Designing a minibinder for ribosomal protein uL5

The site on bacterial large ribosomal subunit protein uL5 poses a problem of mixed chemistry. Its strands carry small polar and nonpolar side chains, while lysines, arginines and exposed aromatic rings lie around them. A partner must cover the greasy patches and also compensate any polar group that it takes out of water.

Target sequence: MERLKVEYKNKIVPALKKQFNMTSAMQVPRLEKITLSMCMKEAVTNSKIVGQAAEELTAIAGQKAVVTKAKKAISNFKLRQGLPIGCRVTLRGERMWTFLERFINIAVPRVRDFRGLPTRGFDGYGNYNMGLKEQIVFPEINYEKVAKVQGMNITICTSAKNDAEGKALLEALGMPFRK

Starting binder sequence: GEPLTEDEMEVAMQFLVLNDDDDDDDRKGVNDPDSPVFEAGLVVMLMLPLGMSRRQARRRARRFLRLLRQ

The binder has 70 residues and three helices, with an acidic loop after the first. All structures here are computed, and each outcome is a prediction about binding rather than a measurement. Every mutant is made from the best design so far and compared with it.

1. The first mutant changes L to N at position 48 and R to E at position 69. Binder L48, in helix 2, rests against target P118 and R120, while binder R69, in helix 3, only grazes target K72. The modelled interface is essentially unchanged, and neither edit is kept. N48 gives up the proline but stays against the arginine, and E69 remains marginal. The reversed charge probably lies too far from the lysine to matter.

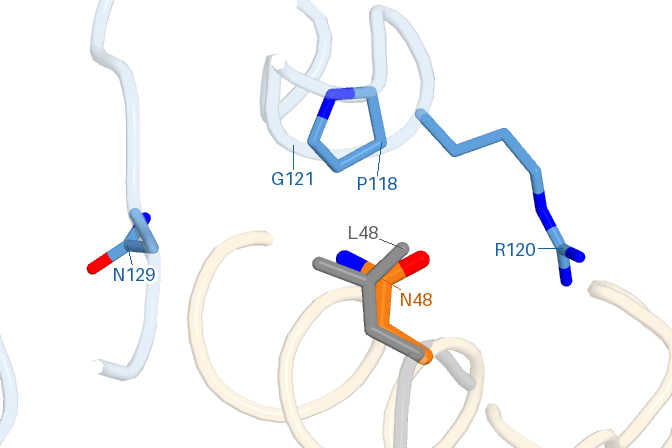
L to N at position 48 near target P118, R120, G121 and N129, with the old side chain gray, the new one orange and target residues blue. Throughout, dashed lines are the polar contacts of just the one model drawn; some don't hold up in repeat predictions, and the text doesn't count them.

2. Helix 1 receives M to Y at position 9 and N to Y at position 19. Binder M9 lies against target F77, and binder N19 brushes target K71. The modelled interface holds level, so both edits are dropped. Y9 keeps the ring contact and hydrogen-bonds to the F77 backbone, and Y19 leans on the lysine. These gains may be offset by the loss of a backbone hydrogen bond from binder M52 to target R120.

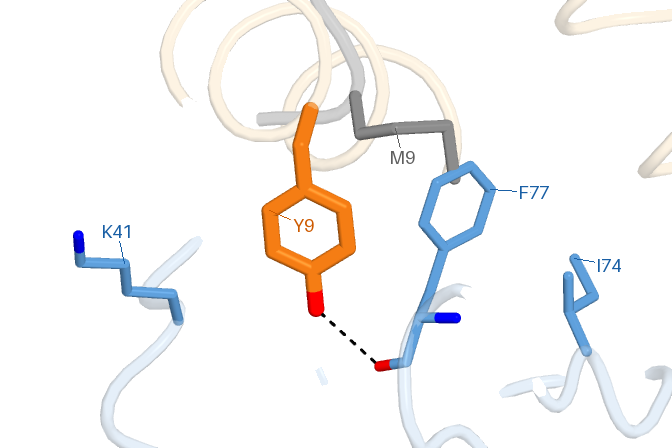
M to Y at position 9, with target K41, I74 and F77.

3. This mutant combines L to Q at position 18 with D to A at position 20. Binder L18, in helix 1, covers target strand residues T35 and S37, and binder D20, in the loop, hardly reaches target R88. The modelled interface improves, and both edits are carried forward. Q18 hydrogen-bonds to the serine, and the backbone of A20 to the arginine, although binder Q14 loses its bond to target N153. An amide plausibly suits a hydroxyl-bearing surface better than leucine does, but the two edits share the credit.

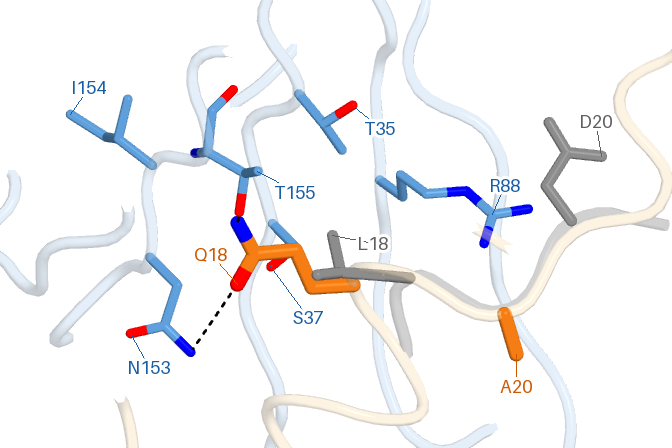
L to Q at position 18 and D to A at position 20, with target T35, S37, R88 and N153.

4. A single edit in helix 3 changes L to Y at position 68, where the leucine makes only glancing contact with target I74. Here the modelled interface improves, and the tyrosine is kept. Y68 lies against target K72 and I74, with a backbone hydrogen bond to the lysine. Its ring probably reaches nonpolar surface that leucine leaves open. Meanwhile, binder Q18 switches its hydrogen bond from target S37 to target T68.

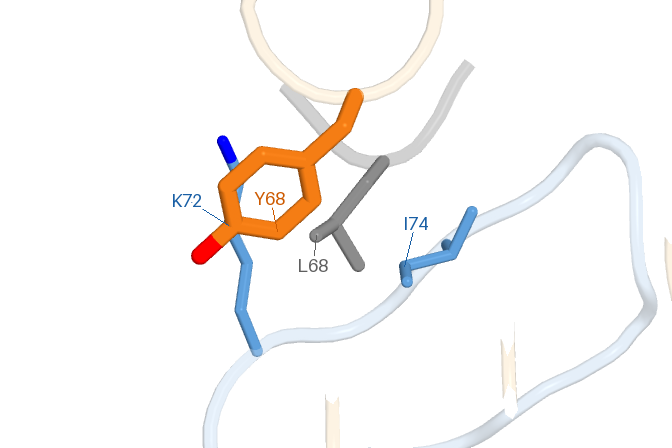
L to Y at position 68, with target K72 and I74.

5. The edit is R to K at position 54, in helix 3. The arginine hydrogen-bonds to the backbone of target R120 and F122. With lysine the modelled interface deteriorates, and the edit is discarded. K54 finds no lasting partner. Since the charge is the same, the likely cause is the loss of the guanidinium group, whose reach and spread of donors let it bridge backbone carbonyls.

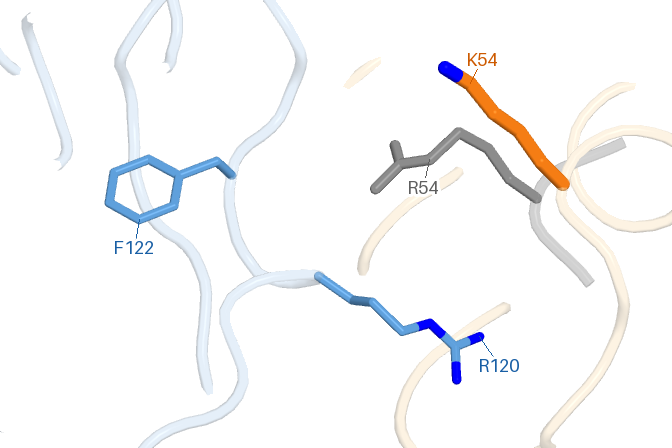
R to K at position 54, with target R120 and F122.

6. Next comes L to M at position 48, where the leucine sits against target R120. The modelled interface deteriorates, so leucine stays. M48 leaves the arginine for target M130, and binder V17 loses touch with target A70. Asparagine retained the R120 contact in mutant 1 and was tolerated, which suggests that covering this arginine matters more than hydrophobicity as such.

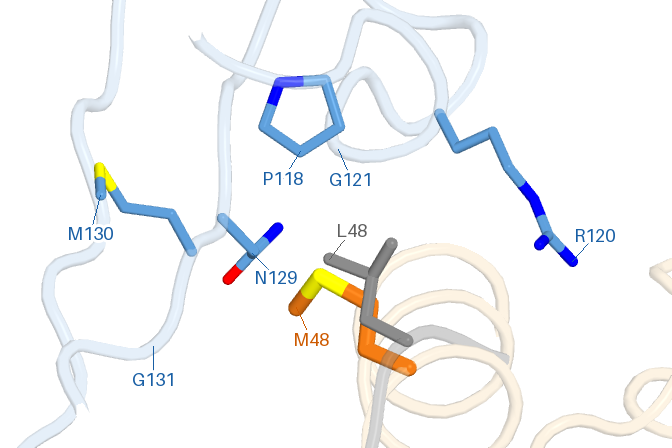
L to M at position 48, with target P118, R120, G121 and M130.

7. This mutant carries N to S at position 31 and Y to L at position 68. Binder N31, in the loop, hydrogen-bonds to target K33, and binder Y68 covers target K72 and I74. A large deterioration of the modelled interface follows, and neither edit survives. Both replacements merely skim the target, and the salt bridge from binder E10 to target K41 disappears. Undoing mutant 4 probably explains part of the loss, and the shorter reach of serine may add to it.

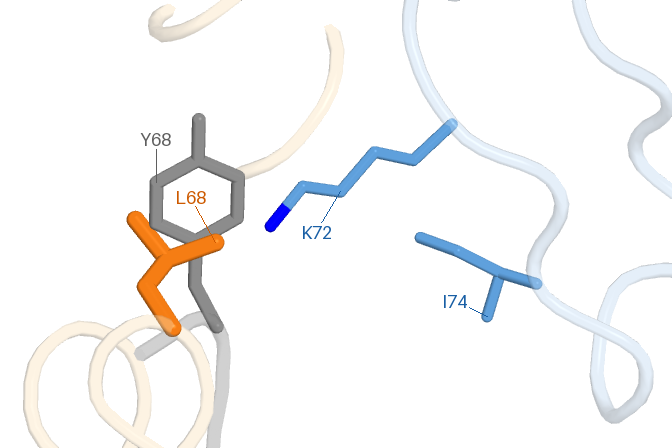
Y to L at position 68, with target K72 and I74.

8. In helix 1, the edits are M to L at position 9 and L to Q at position 16. Binder M9 touches target F77, while binder L16 is at the fringe of target I74. The modelled interface deteriorates, and the pair is set aside. L9 still meets the ring, and Q16 hydrogen-bonds to the backbone of target K71. However, binder V17 loses target K69 and A70, and binder Q18 no longer rests on target S37. The helix may sit less well, though neither edit can be singled out.

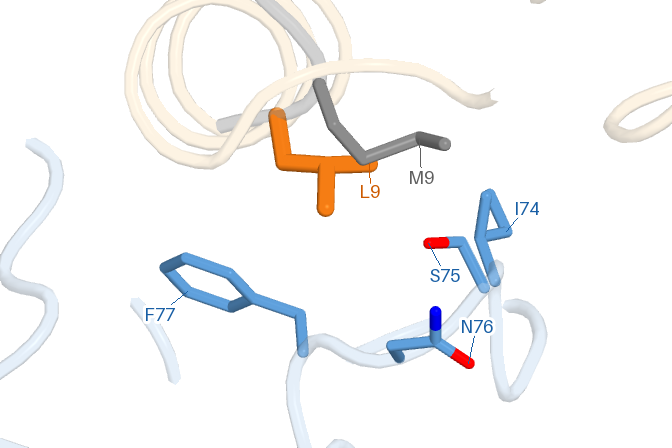
M to L at position 9, with target I74, S75, N76 and F77.

9. The edits are Q to L at position 18 and A to D at position 20. Binder Q18 now hydrogen-bonds to target T68 and the backbone of target M38 and C87, while binder A20 lightly touches target K71 and R88. Restoring the starting residues makes the modelled interface deteriorate, so Q18 and A20 remain. L18 still meets target S37 but cannot form side-chain hydrogen bonds. D20 gains a salt bridge with target K71, which apparently does not make up the difference.

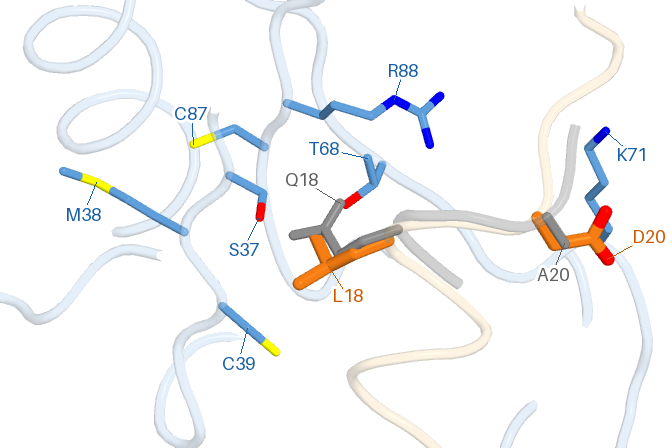
Q to L at position 18 and A to D at position 20, with target S37, M38, T68, K71, C87 and R88.

10. The loop receives D to E at position 21 and N to R at position 31. Binder D21 forms a salt bridge with target R88, and binder N31 hydrogen-bonds to target K33. The modelled interface deteriorates sharply, and both edits are dropped. E21 preserves the salt bridge. R31 hydrogen-bonds to target T35 and T90 but brings its positive charge close to target K33 and R92. Repulsion is a plausible cause, although the edits are not tested apart.

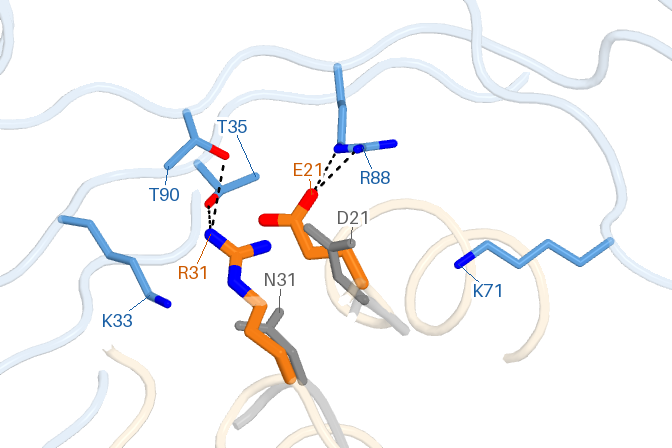
N to R at position 31 and D to E at position 21, with target K33, T35, R88 and T90.

11. This mutant pairs V to A at position 30 with R to K at position 54. Binder V30, in the loop, rests on target C157, and binder R54 bonds to the backbone of target R120 and F122. The modelled interface deteriorates markedly, and the mutant is discarded. Neither new residue holds a contact, and the binder settles in a different position. The loss exceeds that from K54 alone, suggesting that bulk at position 30 helps anchor the loop.

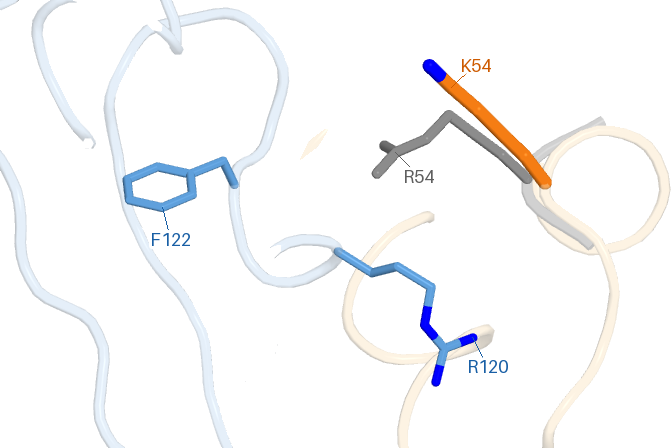
R to K at position 54, with target R120 and F122.

12. The edits are E to A at position 10 and M to I at position 52. Binder E10, in helix 1, pairs with target K41 and touches target F77; binder M52, after helix 2, makes a backbone hydrogen bond to target R120. The result is a steep deterioration of the modelled interface, and neither edit is kept. A10 cannot form the salt bridge, and I52 loses contact, perhaps because branching alters the local backbone. Either loss could contribute.

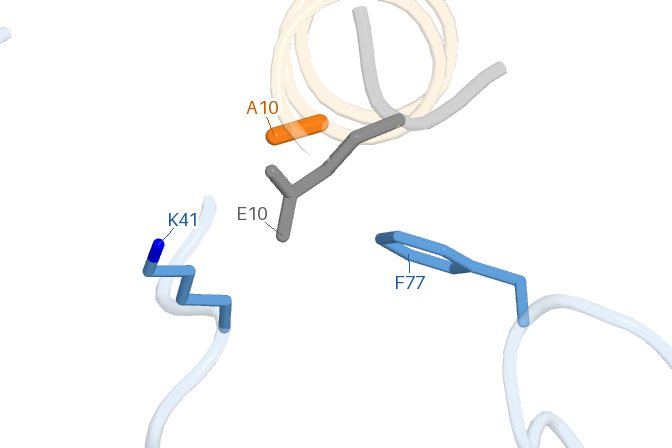
E to A at position 10, with target K41 and F77.

13. In helix 2, the edit is V to Y at position 37, where the valine lies against target Y125. The modelled interface deteriorates greatly, so valine stays. Y37 touches the same ring without gaining a partner, while contacts along helix 1 rearrange. The local contacts do not explain the size of the loss, though the larger side chain may disturb how the binder sits.

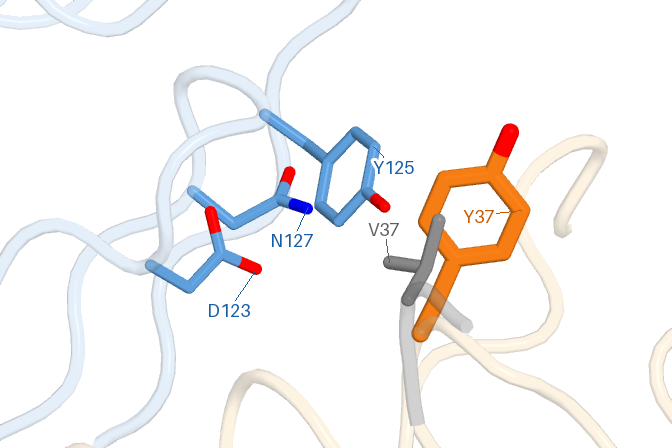
V to Y at position 37, with target D123, Y125 and N127.

14. This mutant has V to I at position 30 and P to K at position 49. Binder V30 touches target C157, while binder P49, in helix 2, has no persistent partner. The modelled interface improves, and both edits are carried forward. I30 reaches target N127 as well as the cysteine, and both K49 and binder Q14 hydrogen-bond to target N153. Fuller packing would fit the result with alanine in mutant 11, and removing proline may steady the helix, but neither effect is isolated.

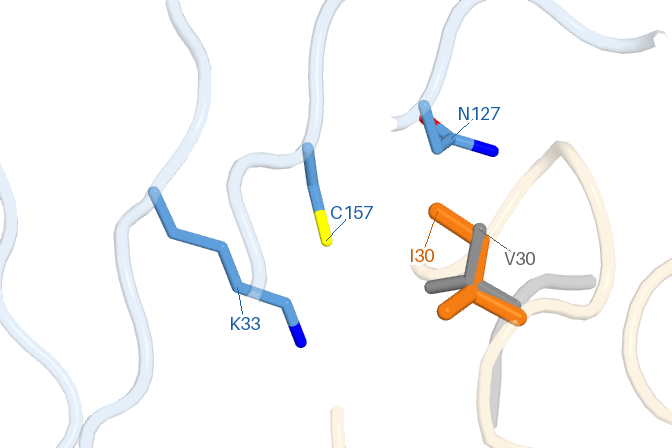
V to I at position 30, with target K33, N127 and C157.

15. Helix 1 receives M to Q at position 9 and A to I at position 12. Binder M9 lies against target F77, and binder A12 makes no regular contact. The modelled interface neither gains nor loses appreciably, and the edits are not kept. Q9, I12 and binder F64 all touch the ring, while binder D21 loses a salt bridge to target K33. Extra contact around F77 seems to bring little net benefit.

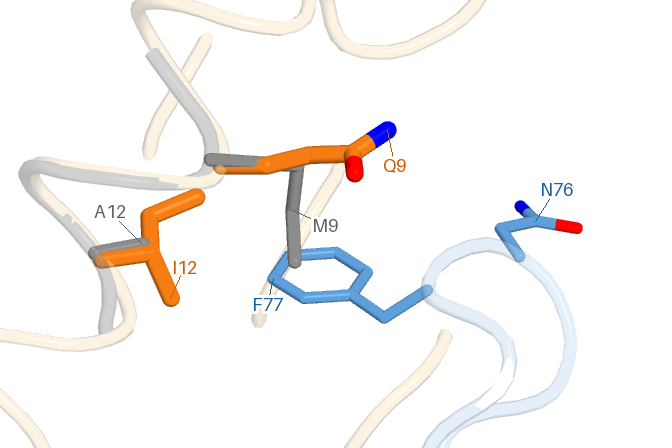
M to Q at position 9 and A to I at position 12, with target N76 and F77.

The best design overall is mutant 14, which carries Q18, A20, I30, K49 and Y68. Its modelled interface is far better than that of the start and is predicted with confidence.

Final binder sequence: GEPLTEDEMEVAMQFLVQNADDDDDDRKGINDPDSPVFEAGLVVMLMLKLGMSRRQARRRARRFLRLYRQ

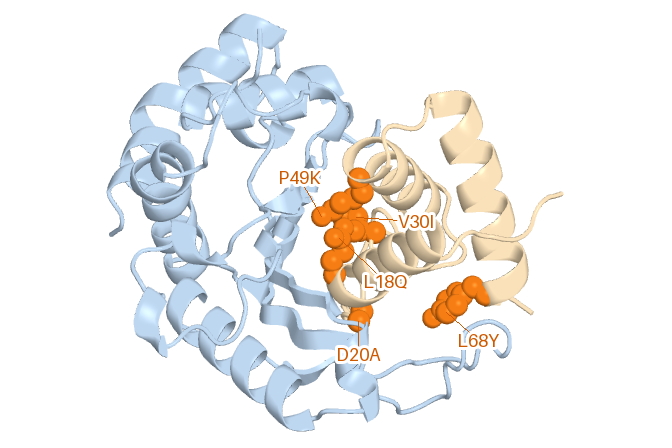
The final complex, with the target pale blue, the binder pale orange and side chains that differ from the start as orange spheres.

Against the target's strands, the predictions favor nonpolar contact from binder M13 and V17 beside a hydrogen-bonding glutamine at position 18, paired with alanine at 20. Glutamine's partners vary between models and end as target N129 and T155. The target's basic residues are met by acids at binder positions 10 and 21 to 23, and by a neutral amide at 31. Elsewhere the predictions favor isoleucine at 30 against target C157, together with lysine at 49 near target N153, and tyrosine at 68 over target K72 and I74. They also favor a compact side chain at 37, one at 48 that stays against target R120, and arginine at 54, although its backbone bonds are not evident in the final model.

The predictions argue against a bulky ring at 37, methionine at 48 and lysine at 54. On the evidence of paired edits, they also discourage positive charge at 31, smaller side chains at 10, 30 or 31, and isoleucine at 52. Added contact around target F77 brings no predicted gain.